# Fitting a nanobody to the helix and strand edge of a monooxygenase

This site on an antibiotic biosynthesis monooxygenase from Actinomycetes posed a mixed chemical problem. Its helices presented greasy leucines among charged side chains, while the adjoining strands offered backbone groups for hydrogen bonding. A nanobody had to cover the nonpolar surface without stranding the polar groups beside it. All structures and binding outcomes here were computed, not measured.

Target sequence: MVVFVNRLVLTGSAAELEQRYAKVADFMRAQDGIIRYRLLRSRKDPSVYFNVAEWTDQERFDRALKDPRFRSLLAPVLEVVTGEPYVTDVVLAGEAVQVG

Starting nanobody: QVQLQESGGGLVQSGGSLRLSCAASRNITSFEAVGWYRQAPGNQRELVASISKDGIKRYVDSVKGRFTISRDIAENTVYLQMNSLNPEDTAVYYCKGIYFPRSNPKEYWGKGTQVTVSS

The predicted pose of the binder on its target:
């Protein structure tokens, strides 16, 4: 499993970003290997977003990213943000422990 | 190595015109999109206009009808024609290229060119 994390700073409106991202998300939901995605907005600084996407492996993530349809949908998103992307490994994970 | 260089900024009176140029060190059709952005002091850098690989042009509402984005593929240059300028257009204007070389998209910025519109 790989987790894509991209810190995004608005260069357009929040509404424009969210509308354009929704189209990317529709394509992404149909791709082999997508596990889950979240577009997150910072509460402290509303001009900052985080795109967090979990993929089964690097190969499937790369395949999606190379698809011309994905690129054509993603480019309009990137026009309204600046990104700082990272592909990451999970090095520690856990779930909440229920207490009485 | 991808480089973008803006030129054509300067001082102009209200109602005047300027043409900005963004020269790329790489074939401009290799970018998924090239855009013009502006940043006034104390403000966030914001999209003004963009042109896609396929030639689709987009503008923000505040410049529609006054600004025109275009490109010359042979010269590897993207232009922003700015007409009917007003003092609120005063900003540093930046060129940005979005490029997908292998696995991750890359964003390339020029150093900017100052546009000052006096009343």
């Amino acid at each position: 499993m790989v987790v894509f994390v991209n810190r995004l700073v608005l260069t357009g409106s929040a509404a424009e970003l969210e509308q354009r991202y929704a189209k990317v998300a529709d394509f992404m939901r149909a791709q082999d290997g997508i596990i889950r995605y979240r577009l997150l907005r910072s509460r402290k600084d509303p001009s900052v977003y985080f795109n967090v996407a979990e993929w089964t492996d690097q190969e499937r993530f790369d395949r999606a990213l190379k698809d011309p349809r994905f690129r054509s949908l993603l480019a309009p998103v990137l026009e309204v943000v600046t990104g700082e992307p990272y592909v990451t490994d999970v090095v520690l994970a856990g779930e909440a422990v229920q207490v009485g | 190595q991808v480089q973008l260089q803006e030129s054509g900024g300067g001082l102009v009176q209200s109602g005047g015109s300027l043409r900005l140029s963004c020269a790329a060190s790489r074939n401009i059709t290799s970018f998924e999109a090239v855009g013009w952005y502006r940043q006034a002091p104390g403000n966030q850098r914001e999209l003004v206009a963009s042109i896609s690989k396929d030639g689709i042009k987009r503008y923000v509402d505040s410049v529609k009808g006054r600004f025109t984005i275009s490109r010359d593929i042979a010269e590897n240059t993207v232009y922003l024609q700015m007409n009917s300028l007003n003092p609120e257009d005063t900003a540093v204007y930046y060129c940005k290229g979005i490029y997908f070389p292998r696995s991750n998209p890359k964003e390339y910025w020029g150093k900017g060119t100052q546009v000052t519109v006096s009343s």

Numbering runs sequentially along each chain, not by an antibody scheme. Residues belong to the binder unless marked as the target's.

At the outset, CDR3 lay across the target helix bearing R71 and L78 and reached the neighbouring strand. Framework residues Y37 and L47 met target T11, while A33, Y37, S50, R58 and I98 gathered around target E79.

## 1. S50G, R58Y, F100E and N104W

In CDR2, S50 hydrogen-bonded to target E79, and R58 formed a salt bridge with it while lying against target P76 and near target R20. In CDR3, F100 rested on target R71 and L74, and N104 grazed target F4, F61, L65 and V87.

The mutant was predicted to bind far worse than the start, with no reliable placement. Removing polar partners of target E79 and putting a charge beside a leucine were both plausible costs.

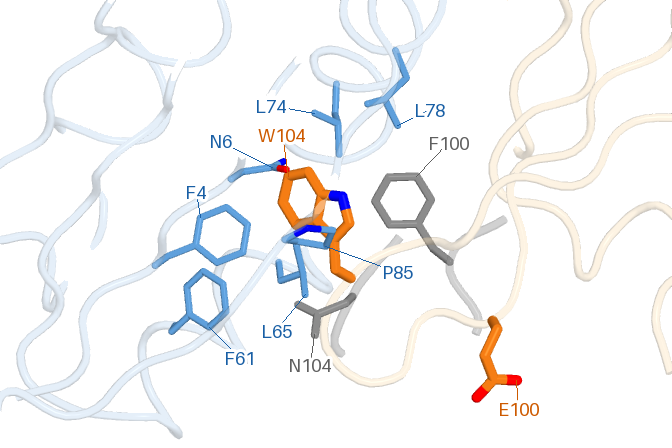
N104W and F100E near target F4, F61, L65, L74 and L78, with old side chains gray, new ones orange and target residues blue. The close-ups each come from a single predicted structure, whose polar contacts are dashed; the text follows the consensus of the predictions, so the two can differ.

## 2. K96R and F100T

K96 in CDR3 hydrogen-bonded to the backbone of target L78 and V81, and F100 covered target R71 and L74. Predicted binding was far worse than for the start, and the pose was uncertain. Arginine kept the charge but may have fitted the backbone oxygens poorly, while threonine offered much less nonpolar surface than phenylalanine.

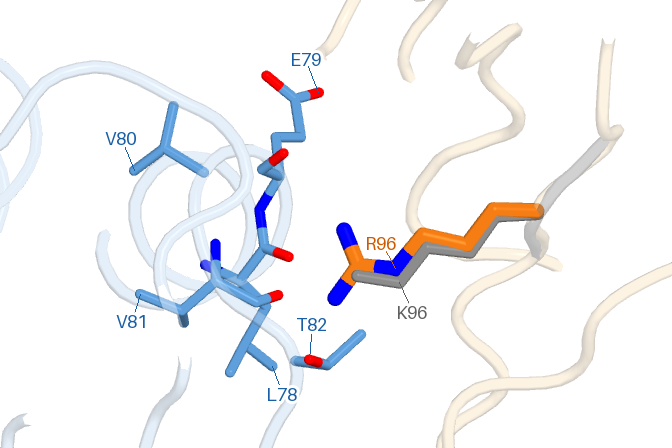
K96R, laid onto the earlier design's pose, beside target L78 through T82.

## 3. Y99R and R102D

In CDR3, Y99 had no lasting target contact, and R102 only brushed target K66 and R71. This mutant was predicted to bind better and became the best design so far.

Neither new residue made a steady contact, though S103 settled against target K66. Reversing a positive charge near basic target residues may have eased repulsion, but the replacements were not tested separately.

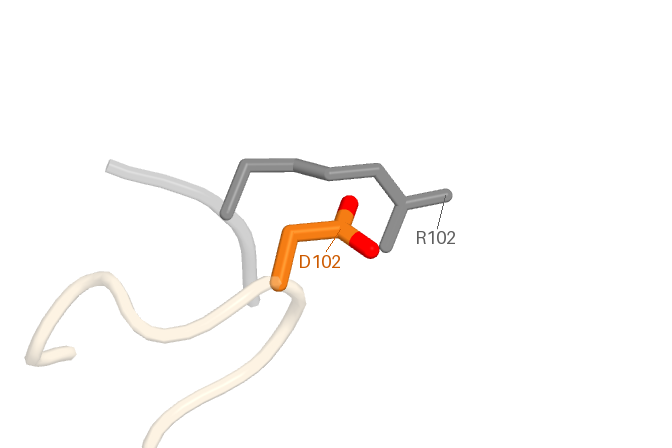
R102D, with no target residue close enough to be drawn.

## 4. E32Q, V34M, P101D and P105V

E32 in CDR1 lay against target R71 and A75, and P105 in CDR3 against target L74 and L78. V34 and P101 had no steady contacts. Predicted binding was better again, and all four replacements were carried forward.

Q32 kept the same partners, while M34 and D101 stayed clear. V105 met target L65 and L78, F100 gained target L65, and S103 left target K66. Losing two prolines may have let CDR3 settle more closely onto the leucines.

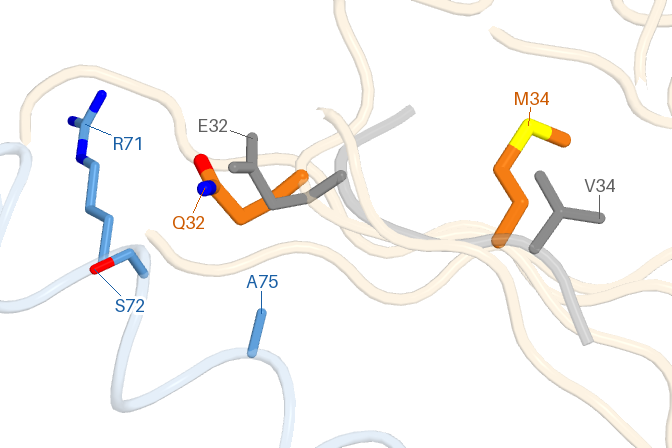
E32Q and V34M with target R71, S72 and A75.

## 5. D101E and K106Y

Neither D101 nor K106, both in CDR3, touched the target consistently. The mutant was predicted to bind better, so it became the best design so far. E101 just reached target R71, and Y106 made no steady contact. The longer acid may have suited that arginine, but such slight contact did not explain the gain.

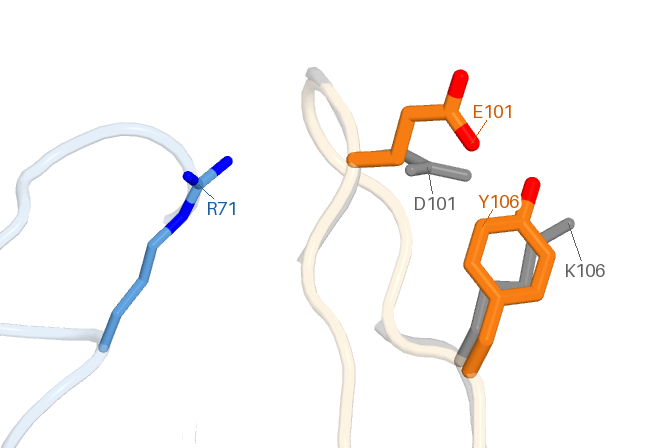
D101E and K106Y with target R71.

## 6. A33S, R58G, F100I and S103P

A33 in CDR1 skimmed target A75 and E79, and R58 lay on target P76, near target R20. F100 covered target L65, R71 and L74, while S103 now hydrogen-bonded to target D62. Against the best design so far, predicted binding was far worse.

S33 gained a hydrogen bond to target E79, but G58 touched nothing, I100 traded target L65 for A75, and P103 lost the bond to target D62. D102 met target K66 but lost its backbone bond to target R71. These scattered losses probably outweighed the gains.

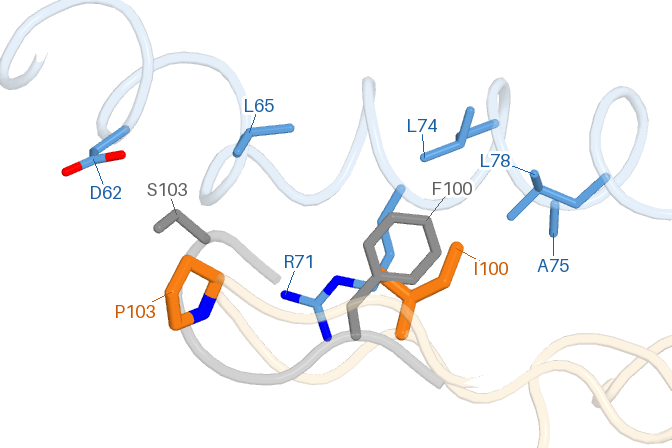
F100I and S103P among target D62, L65, R71, L74, A75 and L78.

## 7. A33H and S103F

A33 sat lightly by target A75 and E79, and S103 bonded to target D62. The pair was predicted to bind far worse.

H33 pressed against its target neighbours and hydrogen-bonded to E79, yet Q32 lost target R71 and I98 lost target E79, suggesting crowding. F103 lay on target D62 and K66 with no hydroxyl to offer the carboxylate.

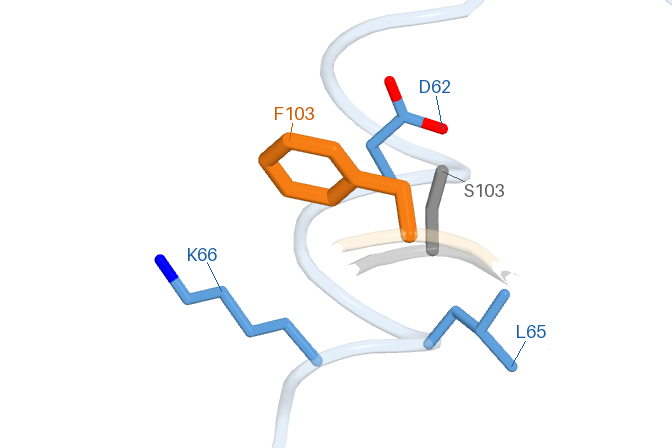
S103F beside target D62, L65 and K66.

## 8. S50D and F100L

S50 hydrogen-bonded to target E79, and F100 spanned target L65, R71 and L74. This mutant was expected to bind far worse and could not be placed with confidence. Aspartate would have faced another acid, a likely repulsion, and leucine lacked the broad face of the ring.

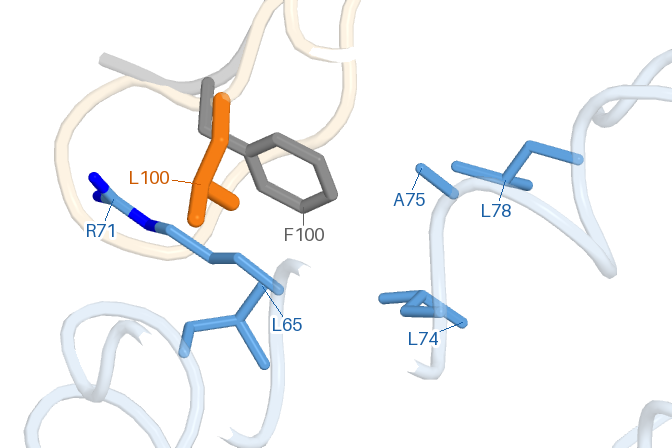
F100L, laid onto the earlier design's pose, with target L65, R71, L74, A75 and L78.

## 9. A33D and I98F

A33 bordered target A75 and E79, while I98 in CDR3 nestled against target L78 and E79. Predicted binding proved far worse.

D33 brought negative charge up against target E79. F98 shifted to target A75 and L78, and Q32 lost target R71 and A75. Either repulsion or the ring's bulk could have been responsible.

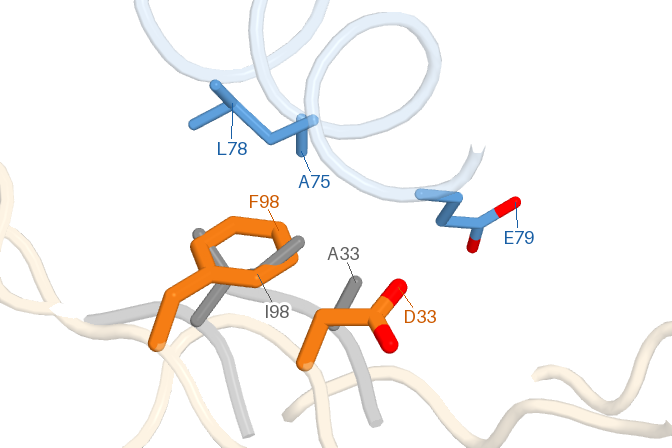
I98F and A33D near target A75, L78 and E79.

## 10. I98Y and E101L

I98 contacted target L78 and E79, and E101 lightly touched target R71. The result was a design predicted to bind far worse.

Y98 shifted as F98 had, and Q32 again lost its partners. L101 made no steady contact, and Y37 no longer rested on target E79, although W109 gained a hydrogen bond to target T82. The repeated pattern suggested that a ring at 98 displaced its neighbours.

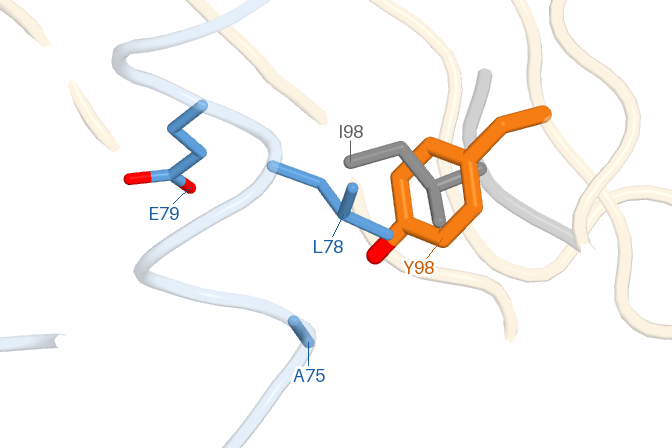
I98Y against target A75, L78 and E79.

## 11. Q32R, S50R, I98M and S103T

Q32 lay on target R71 and A75, I98 on target L78 and E79, and S50 and S103 bonded to target E79 and D62, respectively. The mutant was predicted to bind far worse, without a dependable pose. R32 may have repelled target R71, and R50, though complementary to target E79 in charge, may have been too long.

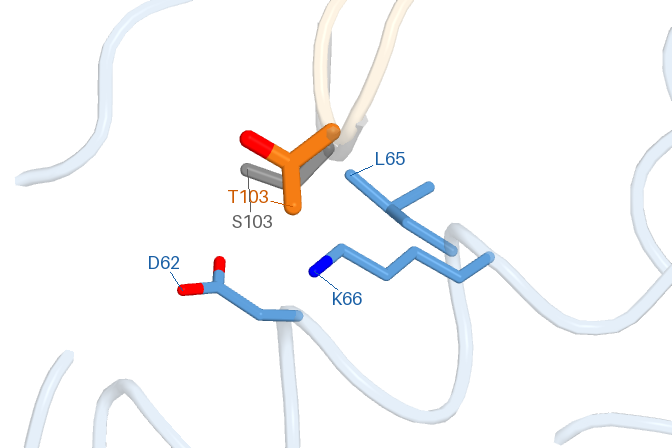
S103T with target D62, L65 and K66.

## 12. S103G and E107T

S103 hydrogen-bonded to target D62, and E107, late in CDR3, to the backbone of target G83. Computed binding was far worse here.

G103 only skimmed target D62, L65 and K66, and T107 fell out of contact. CDR3 had probably lost anchors on both the helix and the strand.

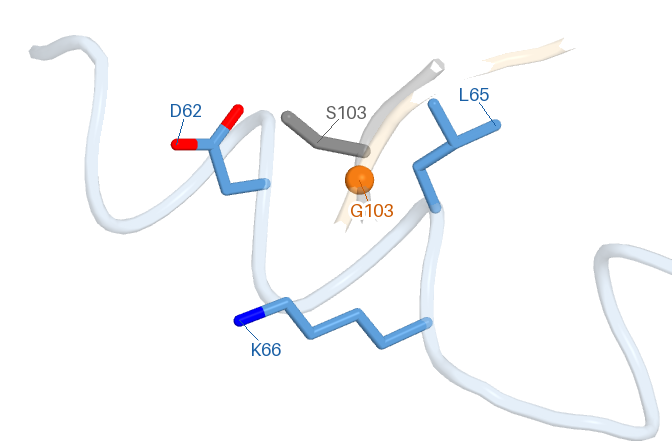
S103G near target D62, L65 and K66.

## 13. Q32A, I98P, E101T and S103G

Q32 met target R71 and A75, I98 met target L78 and E79, E101 brushed target R71, and S103 bonded to target D62. Together the replacements gave far worse predicted binding and no trustworthy pose. All trimmed contacting side chains, and proline may also have distorted CDR3.

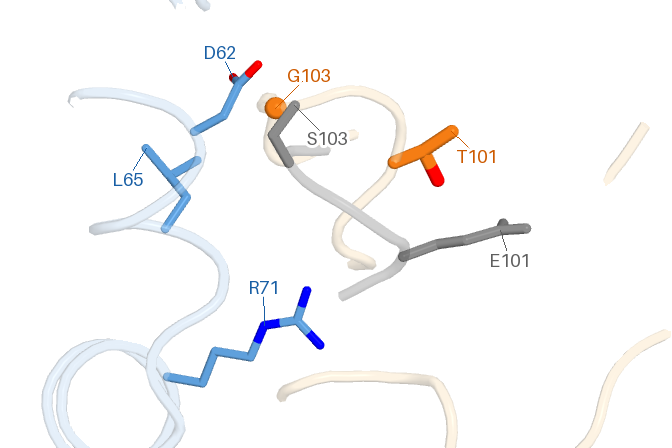
S103G and E101T with target D62, L65 and R71.

## 14. Q32F and F100T

Q32 and F100 shared target R71, with Q32 also on target A75 and F100 on target L65 and L74. This combination was predicted to bind far worse, its position unresolved. As in mutant 2, threonine probably left the leucine patch poorly covered, though F32 may have contributed.

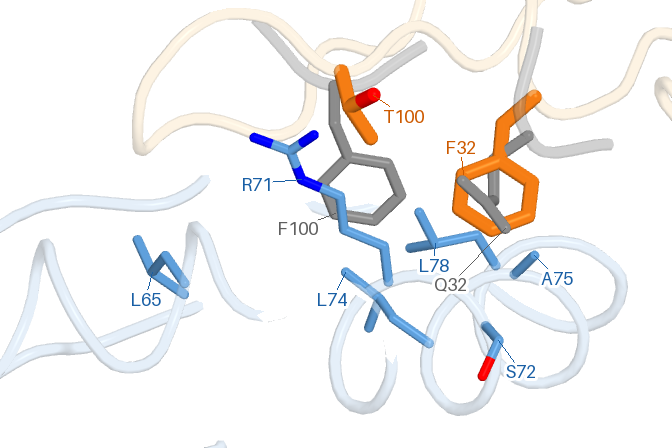
Q32F and F100T around target L65, R71, S72, L74, A75 and L78.

## 15. K96A and D102E

K96 bonded to the backbone of target L78 and V81, and the backbone of D102 to target R71. The mutant was predicted to bind far worse.

E102 kept that backbone bond and added a salt bridge with target K66. However, A96 touched nothing, and E107 lost its bond to target G83. The lysine's loss seemed the likelier cause, loosening the hold on the strand.

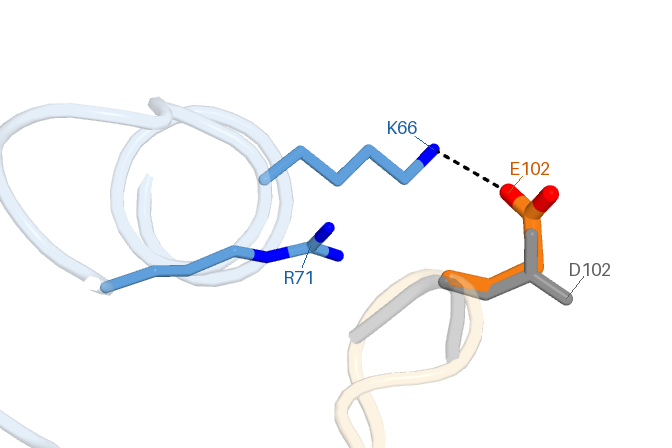
D102E with target K66 and R71.

## 16. I98M, F100Y, E101W and S103A

I98 and F100 covered the target's leucines, E101 grazed target R71, and S103 bonded to target D62. Predicted binding again came out far worse.

Y100 hydrogen-bonded to the backbone of target R71 but lost target L65, and D102 gained a salt bridge with target K66. W101 made no steady contact, and A103 could not bond to target D62. M98 moved toward target A75 while Q32 lost its partners, hinting that shape at 98 mattered beyond aromatic bulk.

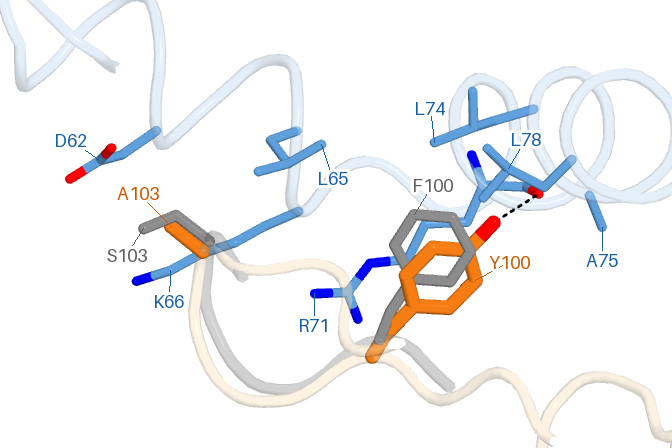
F100Y and S103A among target D62, L65, K66, R71, L74, A75 and L78.

## 17. S103L and E107N

S103 and E107 hydrogen-bonded to target D62 and the backbone of target G83, respectively. This mutant was expected to bind far worse.

L103 touched target D62, L65 and K66, but N107 made no steady contact, and K96 lost its bond to target V81. Extra nonpolar contact apparently could not replace the polar anchors.

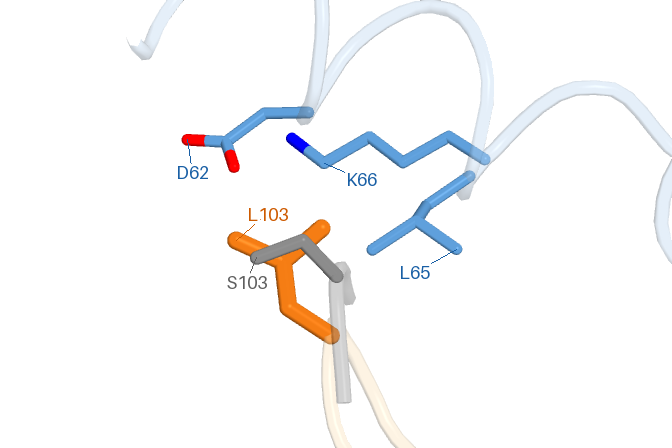
S103L against target D62, L65 and K66.

## What this target wanted

The best design overall was mutant 5, carrying E32Q, V34M, Y99R, P101E, R102D, P105V and K106Y. It was predicted to bind far better than the start, with a confidently modelled interface.

Final nanobody: QVQLQESGGGLVQSGGSLRLSCAASRNITSFQAMGWYRQAPGNQRELVASISKDGIKRYVDSVKGRFTISRDIAENTVYLQMNSLNPEDTAVYYCKGIRFEDSNVYEYWGKGTQVTVSS

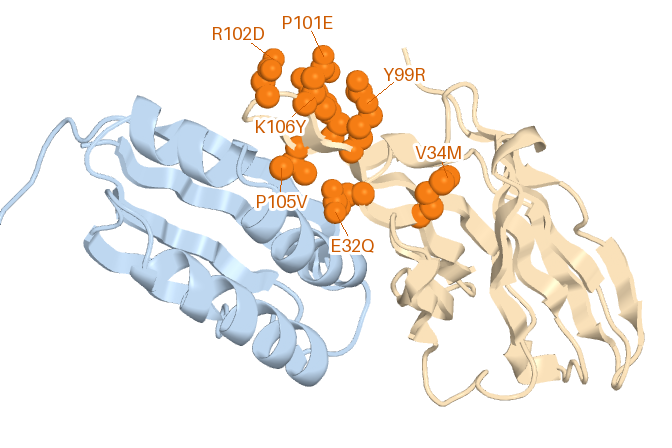
The final complex, with the target pale blue, the binder pale orange and side chains differing from the start as orange spheres.

Because replacements always came in groups, individual preferences remained inferences. The predictions favored a nonpolar centre, with phenylalanine at 100 over target L65, R71 and L74, and compact, branched isoleucine at 98 against target L78 and E79. Q32 flanked this centre on target R71 and A75, and R58 rested on target P76.

Around it, they favored polar groups of the right reach: serines at 50 and 103 for target E79 and D62, lysine at 96 for the backbone of target L78 and V81, and glutamate at 107 for that of target G83. Y37 and L47 supplied framework hydrogen bonds to the backbone of target E79 and T11, respectively.

The predicted gains came with changes at the margins, including acids at 101 and 102 near the basic part of the target helices and the removal of CDR3 prolines. The predictions argued against acids facing target E79, enlarging residue 33, reshaping 98 or 100, and giving up an established hydrogen bond for a new contact elsewhere.